The target is human Mucin-6 (MUC6).

Target sequence: GHCSLEGGSFVTTFDARPYRFHGTCTYILLQSPQLPEDGALMAVYDKSGVSHSETSLVAVVYLSRQDKIVISQDEVVTNNGEAKWLPYKTRNITVFRQTSTHLQMATSFGLELVVQLRPIFQAYVTVGPQFRGQTRGLCGNFNGDTTDDFTTSMGIAEGTASLFVDSWRAGNCPAALERETDPCS

Starting binder sequence: GSEELFERAKELIDRAIEAARRGDFEEAKRLLDEAFKLIEEAARRGLDEDLIEALRWAAKLVREGIEAGNPKLIRIAKYILMIVYWEVERR

Backbone model:
């Protein structure tokens, strides 16, 4: 399964449902019982002067009881508050420079993250087949059905991206701009 | 209670980030020293260890950013503070 976070706050779910949102928050991209130690993948969005979108991706965070890995648009990788030289390896996770413009986080538990650093900070999430039907968050539920990919943190399938995205907020931030819609795509 | 110390420590780290961003490193260090004291008091009062570690994580990055002259670490500390409330809600 593939989920992408591309410029201007565009997302394509594991079931290939595209959407866009506007927000300046941390959001849960992926939670699953397949991630060890209560793992979650999160995305941080902030205002940007780089594109004509109102918000853009600024960091991706993998968080579990063992690891707190941040990959930022500033090309810095940290774990548990310490900056790390690449290649960086833990027991289950390896982070390395894939190319001059891309970083990769590979794991032993079927999660792979590729981060494009330039020209625009973007992220590409790949999960193995064991995740099928067992994901939640902005990347959807990976059940082969796009009609319920907008399932909220309370388990309610919504028809609009804004309610769905707002339900997956994480961190200290105001509610998303629920009345705004993207006039372009 | 320990939650009040946690919230105050978080506020002190956020203020330290702001001071460091404008180059006021003496003020940033002072705020961090106070924050570490509150974090350790909250830990003694039995605040959840994961929350304590998250605050230590953010404060450590601000200190490292100041010491290394690396503003990227200070920006990452801000992203971490944005996540700390989610750790509370997870519980």
């Amino acid at each position: 399964g593939h989920c992408s976070l591309e410029g201007g706050s565009f997302v394509t779910t594991f079931d290939a449902r595209p959407y866009r949102f506007h927000g300046t928050c941390t959001y849960i991209l992926l939670q699953s019982p397949q991630l060890p130690e209560d793992g979650a993948l999160m995305a941080v969005y902030d205002k940007s002067g780089v594109s004509h979108s109102e918000t853009s991706l600024v960091a991706v965070v993998y968080l579990s009881r063992q690891d707190k890995i941040v990959i930022s648009q500033d090309e810095v990788v940290t774990n548990n508050g310490e900056a790390k030289w690449l290649p960086y390896k833990t027991r289950n996770i390896t982070v390395f420079r894939q190319t001059s413009t891309h970083l990769q986080m590979a794991t032993s538990f079927g999660l792979e993250l590729v981060v494009q650093l330039r020209p625009i900070f973007q992220a590409y999430v790949t999960v193995g087949p064991q995740f099928r039907g067992q994901t939640r968050g902005l990347c959807g539920n990976f059940n082969g059905d796009t009609t319920d990919d907008f399932t909220t943190s309370m388990g309610i399938a919504e028809g609009t991206a804004s309610l769905f995205v707002d339900s997956w907020r994480a961190g200290n931030c105001p509610a998303a701009l629920e009345r705004e819609t993207d006039p372009c795509s | 209670g320990s939650e009040e110390l946690f919230e105050r420590a978080k506020e002190l780290i956020d203020r330290a980030i702001e001071a460091a961003r404008r180059g006021d490193f003496e003020e940033a260090k002072r705020l961090l020293d106070e924050a570490f004291k509150l974090i350790e008091e909250a830990a003694r009062r039995g605040l959840d260890e994961d929350l304590i570690e998250a605050l230590r994580w953010a404060a450590k990055l601000v200190r490292e950013g100041i010491e290394a002259g690396n503003p990227k670490l200070i920006r990452i500390a801000k992203y971490i503070l944005m996540i700390v409330y989610w750790e509370v809600e997870r519980r």

Every structure and every change in binding described here is a computed prediction, not a measurement.

## Candidate 1

The starting binder has no reliable placement on the target, so its residues have no contacts to assign. What happens to predicted binding with W57Y in helix 3 and Y79W in helix 4?

Result: Nothing really; it stays just as poor. The binder still finds no definite position, and the starting sequence remains the working design.

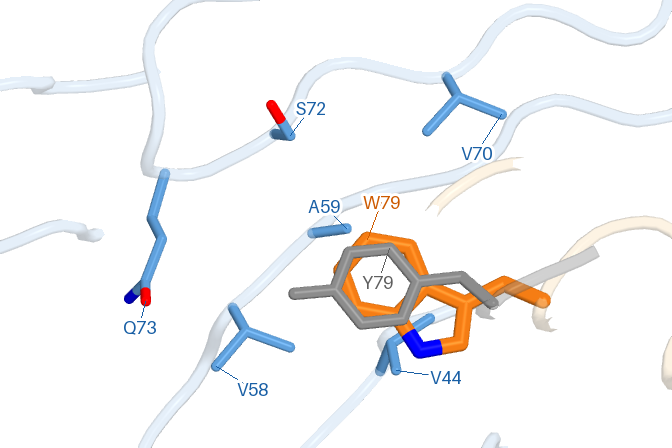
Binder edit Y79W is shown with the old side chain in gray, the new one in orange, and target residues including V44, V58, A59 and V70 in blue. Here and below, any dashes link polar atoms that lie close in one sampled model; the description keeps to bonds found in a majority of the models.

## Candidate 2

Binder I76 and K78, both in helix 4, likewise have no assignable contacts. Would a variant with I76L and K78L bind more weakly than the working design, or more strongly?

Result: Probably neither; the prediction is equally poor. No dependable complex emerges, and both edits are dropped.

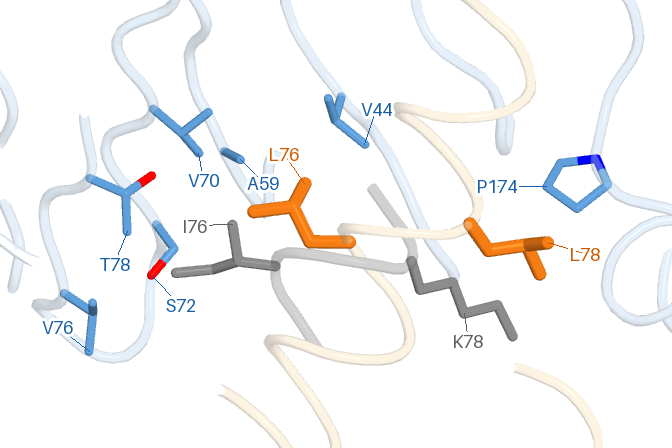
Binder edits I76L and K78L appear with target residues including V70, S72, V76 and T78.

## Candidate 3

Assume I76V and Y79W are introduced into helix 4 of the still unplaced binder. Is binding predicted to drop?

Result: No, it is predicted to rise sharply. Binder W79 now lies against target V44, V58, A59, V70 and S72, while binder V76 meets target V70 and V77. A broad indole ring plausibly suits this mostly nonpolar strand surface. Still, Y79W brings no gain alongside W57Y in candidate 1, so the credit goes to the pair. Both edits enter the working design.

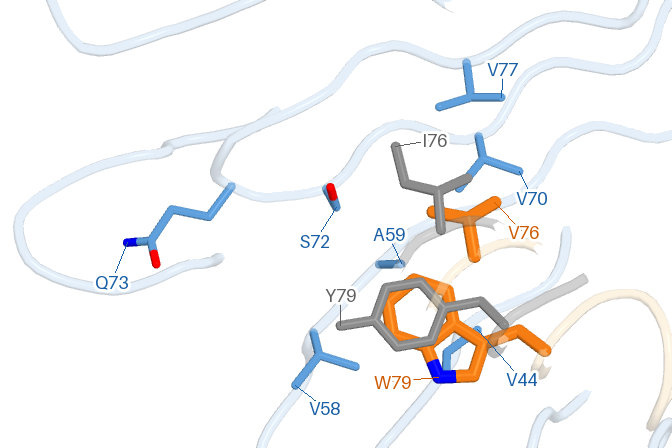
Binder edits Y79W and I76V appear with target V44, V58, A59, V70, S72 and V77.

## Candidate 4

Binder W57 rests against target L63, K68, V70, T78 and N79 and hydrogen-bonds to the T78 backbone. Binder I80, in helix 4, has no lasting contact. What happens to predicted binding with W57Y and I80L?

Result: It gets much weaker. Y57 touches only target N80, and L80 meets target V70. The binder shifts, gaining a salt bridge from its K60 to target E82, but its W79 loses target V70 and its I83 loses target L63. Giving up this nonpolar contact may outweigh the gains. Neither edit is kept.

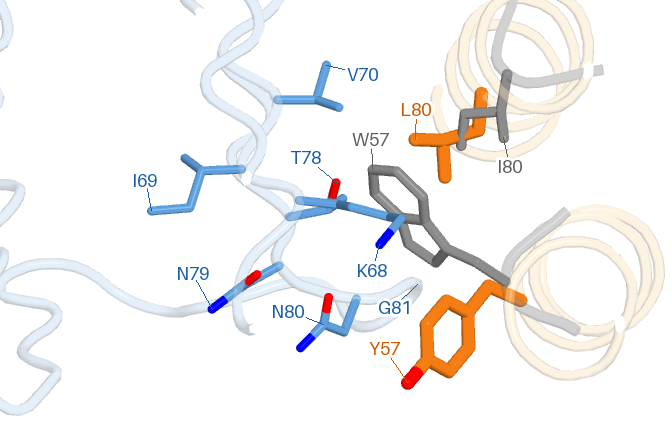
Binder edits W57Y and I80L appear with target K68, V70, T78, N79 and N80.

## Candidate 5

Binder D50, in helix 3, touches target R65, W57 covers the patch around target V70 and T78, and I83, in helix 4, meets target T26 and L63. Would D50E, W57Y and I83V together weaken binding or strengthen it?

Result: They are predicted to weaken it greatly. The binder loses its defined position. Shrinking two hydrophobic contact residues is a possible cause, but the three edits cannot be separated. All are discarded.

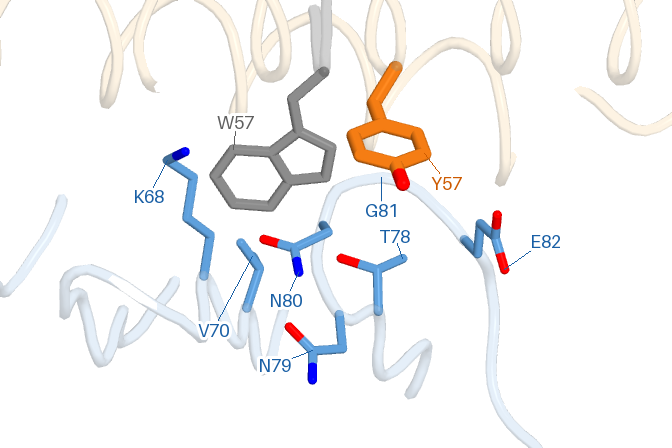
Binder edit W57Y appears with target K68, V70 and T78 through E82.

## Candidate 6

In helix 4, binder M82 lies against target C173, while I80 has no regular partner. Assume I80L and M82T are introduced. Is binding predicted to drop?

Result: Yes, it is predicted to drop steeply. No trustworthy placement remains, so there are no new contacts to explain the loss. The working design is unchanged.

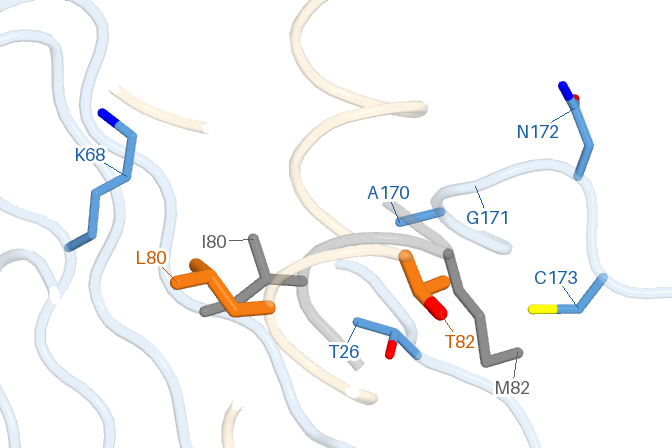
Binder edits M82T and I80L appear with target T26, K68 and A170 through C173.

## Candidate 7

Binder W57 and I83 both touch target L63, among their other partners. What happens to predicted binding with just W57Y and I83V?

Result: It gets much weaker, and the binder again cannot be placed reliably. The loss in candidate 5 therefore does not require D50E. Both edits are set aside.

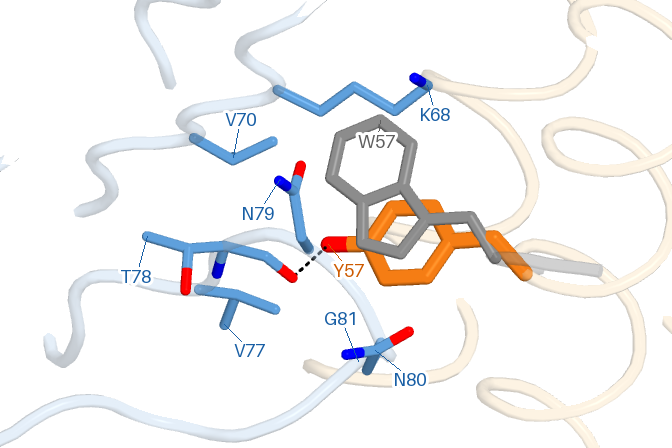
Binder edit W57Y appears with target K68, V70 and V77 through G81.

## Candidate 8

Binder W57 holds its hydrogen bond to the backbone of target T78, and M82 contacts target C173. Would a variant with W57Y and M82V bind more weakly or more strongly?

Result: Much more weakly, by prediction, with no settled position on the target. W57Y recurs in several losses, which casts suspicion on it, but it has always come with other edits. The working design stays as it is.

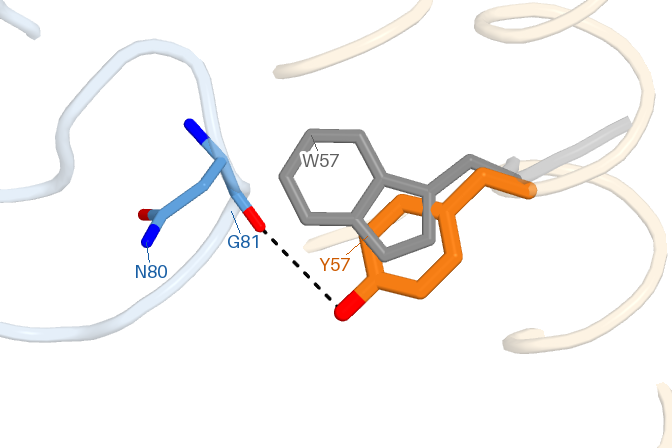
Binder edit W57Y appears with target N80 and G81, with the old binder laid onto the new pose.

## Candidate 9

Binder Y85, in helix 4, touches target N172, and W57 still spans its patch around target V70 and T78. Assume W57Y and Y85W are introduced. Is binding predicted to drop?

Result: No, it is predicted to rise substantially. Y57 rests against target K68 and N80 and hydrogen-bonds to N80, while W85 has no persistent contact. The binder shifts: its R75 forms a salt bridge with target D74, its K72 reaches target V76, and its own V76 trades target V77 for T78.

The gain may come from this new seating, though the contacts do not explain how W85 contributes. The effect of Y57 appears to depend on the edits accompanying it. Both edits join I76V and Y79W in the working design.

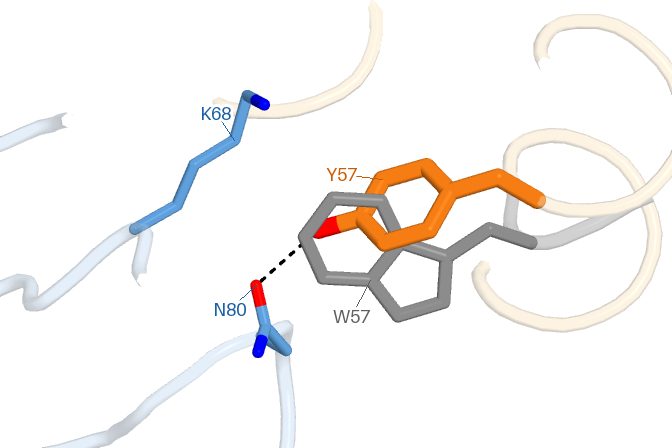
Binder edit W57Y appears with target K68 and N80, with the old binder superimposed on the new pose.

## Candidate 10

Binder I83 now sits against target T26, M42 and V61. What happens to predicted binding with I83V alone?

Result: It gets much weaker. V83 keeps target M42 but exchanges T26 and V61 for L63 and K68, and binder W86 loses target G171. Valine is one carbon smaller, so isoleucine's extra reach probably matters for filling this largely hydrophobic site. I83 stays.

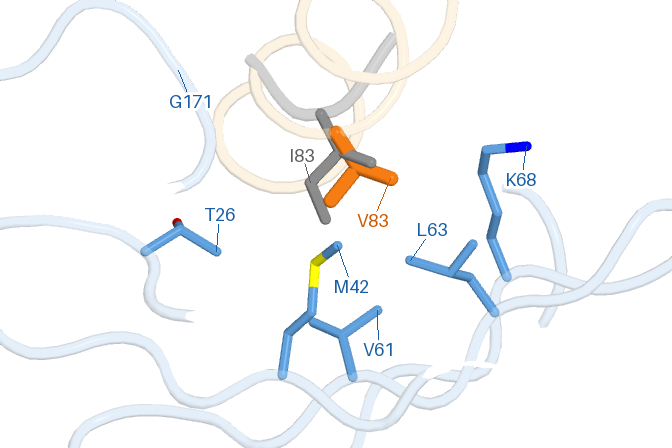
Binder edit I83V appears with target T26, M42, V61, L63, K68 and G171.

## Candidate 11

Binder D14, in helix 1, has no stable target contact. K72, in helix 4, touches target D74 and V76, and M82 touches target C173. Would D14Q, K72F and M82S make binding weaker or stronger?

Result: Far weaker, the prediction says. Q14 remains without a partner, F72 keeps the same neighbors, and S82 hydrogen-bonds to the backbone of target N172. Binder Y57 moves from target K68 toward the backbone of N80 and G81, and binder W86 loses target G171. Removing a positive charge beside target D74 could hurt, as could a polar residue at binder position 82, but neither is tested alone. None of the edits is kept.

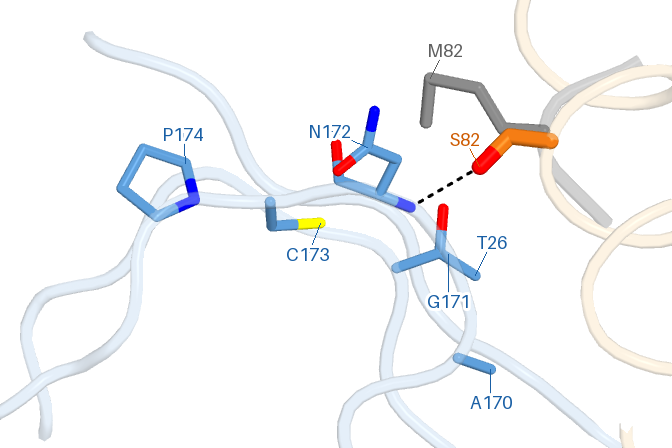
Binder edit M82S appears with target T26 and A170 through P174.

## Candidate 12

Binder G65, in helix 3, has no consistent target contact, while I80 now touches target K68, V70 and N80. Assume G65A and I80L are introduced. Is binding predicted to drop?

Result: No, it is predicted to stay about level. A65 gains no partner, and L80 keeps target K68 and V70 but not N80. Binder I83 loses target V61, while binder E11 and D14 reach target S185 and C184, respectively. The gains and losses may cancel, and the edits are not carried forward.

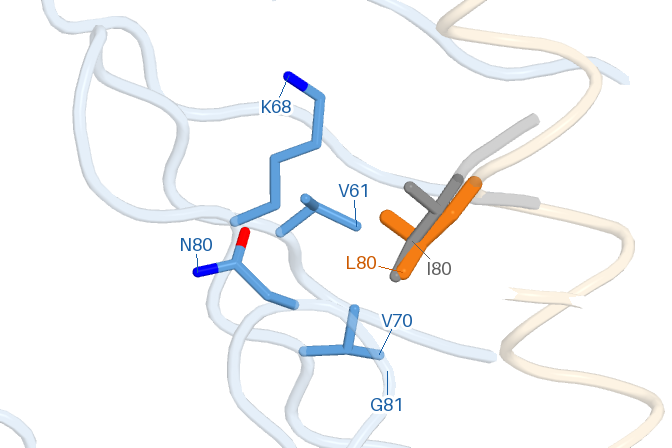
Binder edit I80L appears with target V61, K68, V70, N80 and G81.

## Candidate 13

Binder M82 still leans on target C173. What happens to predicted binding with M82V alone?

Result: It improves. V82 only grazes target T26, A170 and G171, and binder R91 no longer sits near the like-charged target R65. A compact nonpolar side chain may fit more easily beside this loop. Reduced repulsion is unlikely to be the whole answer, since those charges also separate in candidates 10 and 12. M82V is also part of the large loss in candidate 8, so its benefit may depend on the seating reached in candidate 9. It joins the working design.

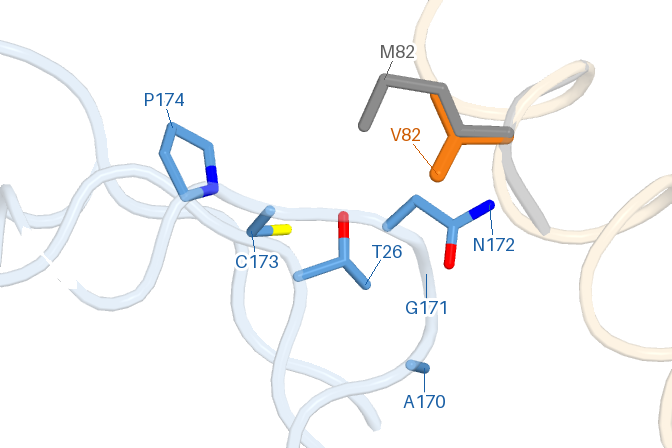
Binder edit M82V appears with target T26 and A170 through P174.

## Candidate 14

Binder E64, in helix 3, has no lasting target contact, and V84, in helix 4, just brushes target K68. Would a variant with E64F and V84E bind more weakly or more strongly?

Result: It is expected to bind much more weakly. A glutamate near a lysine might seem attractive, but the binder loses its reliable placement, leaving no contacts to show which edit is responsible. Both are dropped.

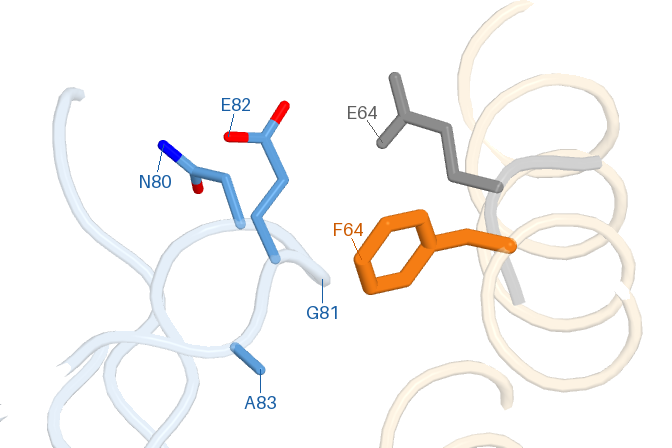
Binder edit E64F appears with target N80, G81, E82 and A83.

## The final design

Candidate 13 is the best overall. It carries W57Y, I76V, Y79W, M82V and Y85W, has a confidently modelled interface, and is predicted to bind far better than the start.

Final binder sequence: GSEELFERAKELIDRAIEAARRGDFEEAKRLLDEAFKLIEEAARRGLDEDLIEALRYAAKLVREGIEAGNPKLIRVAKWILVIVWWEVERR

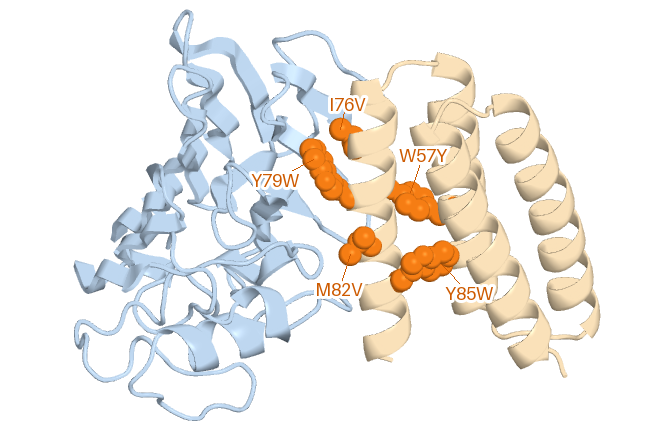
The whole final complex shows the target in pale blue and the binder in pale orange, with side chains that differ from the start as orange spheres.

## What this target wants

The predictions favor a hydrophobic face on binder helix 4, laid across the target's strands. Binder W79 spreads a large aromatic ring over target V44, V58, A59, V70 and S72, while binder I83 reaches target M42, V61 and L63. The aliphatic binder residues V76 and I80 both meet target V70, and binder W86 covers target I28, M42, A170 and G171.

Polar contacts surround this core. Binder Y57 hydrogen-bonds to target N80, binder K72 lies beside target D74, and binder R75 and E87 form salt bridges with target D74 and K68, respectively. Binder R75, W86 and E87 are never edited, so their value is inferred from contacts alone.

On the binder, the predictions also favor introducing Y57 together with W85 and, in that setting, a small nonpolar valine at 82. They argue most directly against shortening I83. Combinations placing serine or threonine at 82, or pairing F64 with E84, also fare badly, although no single edit in them can be blamed.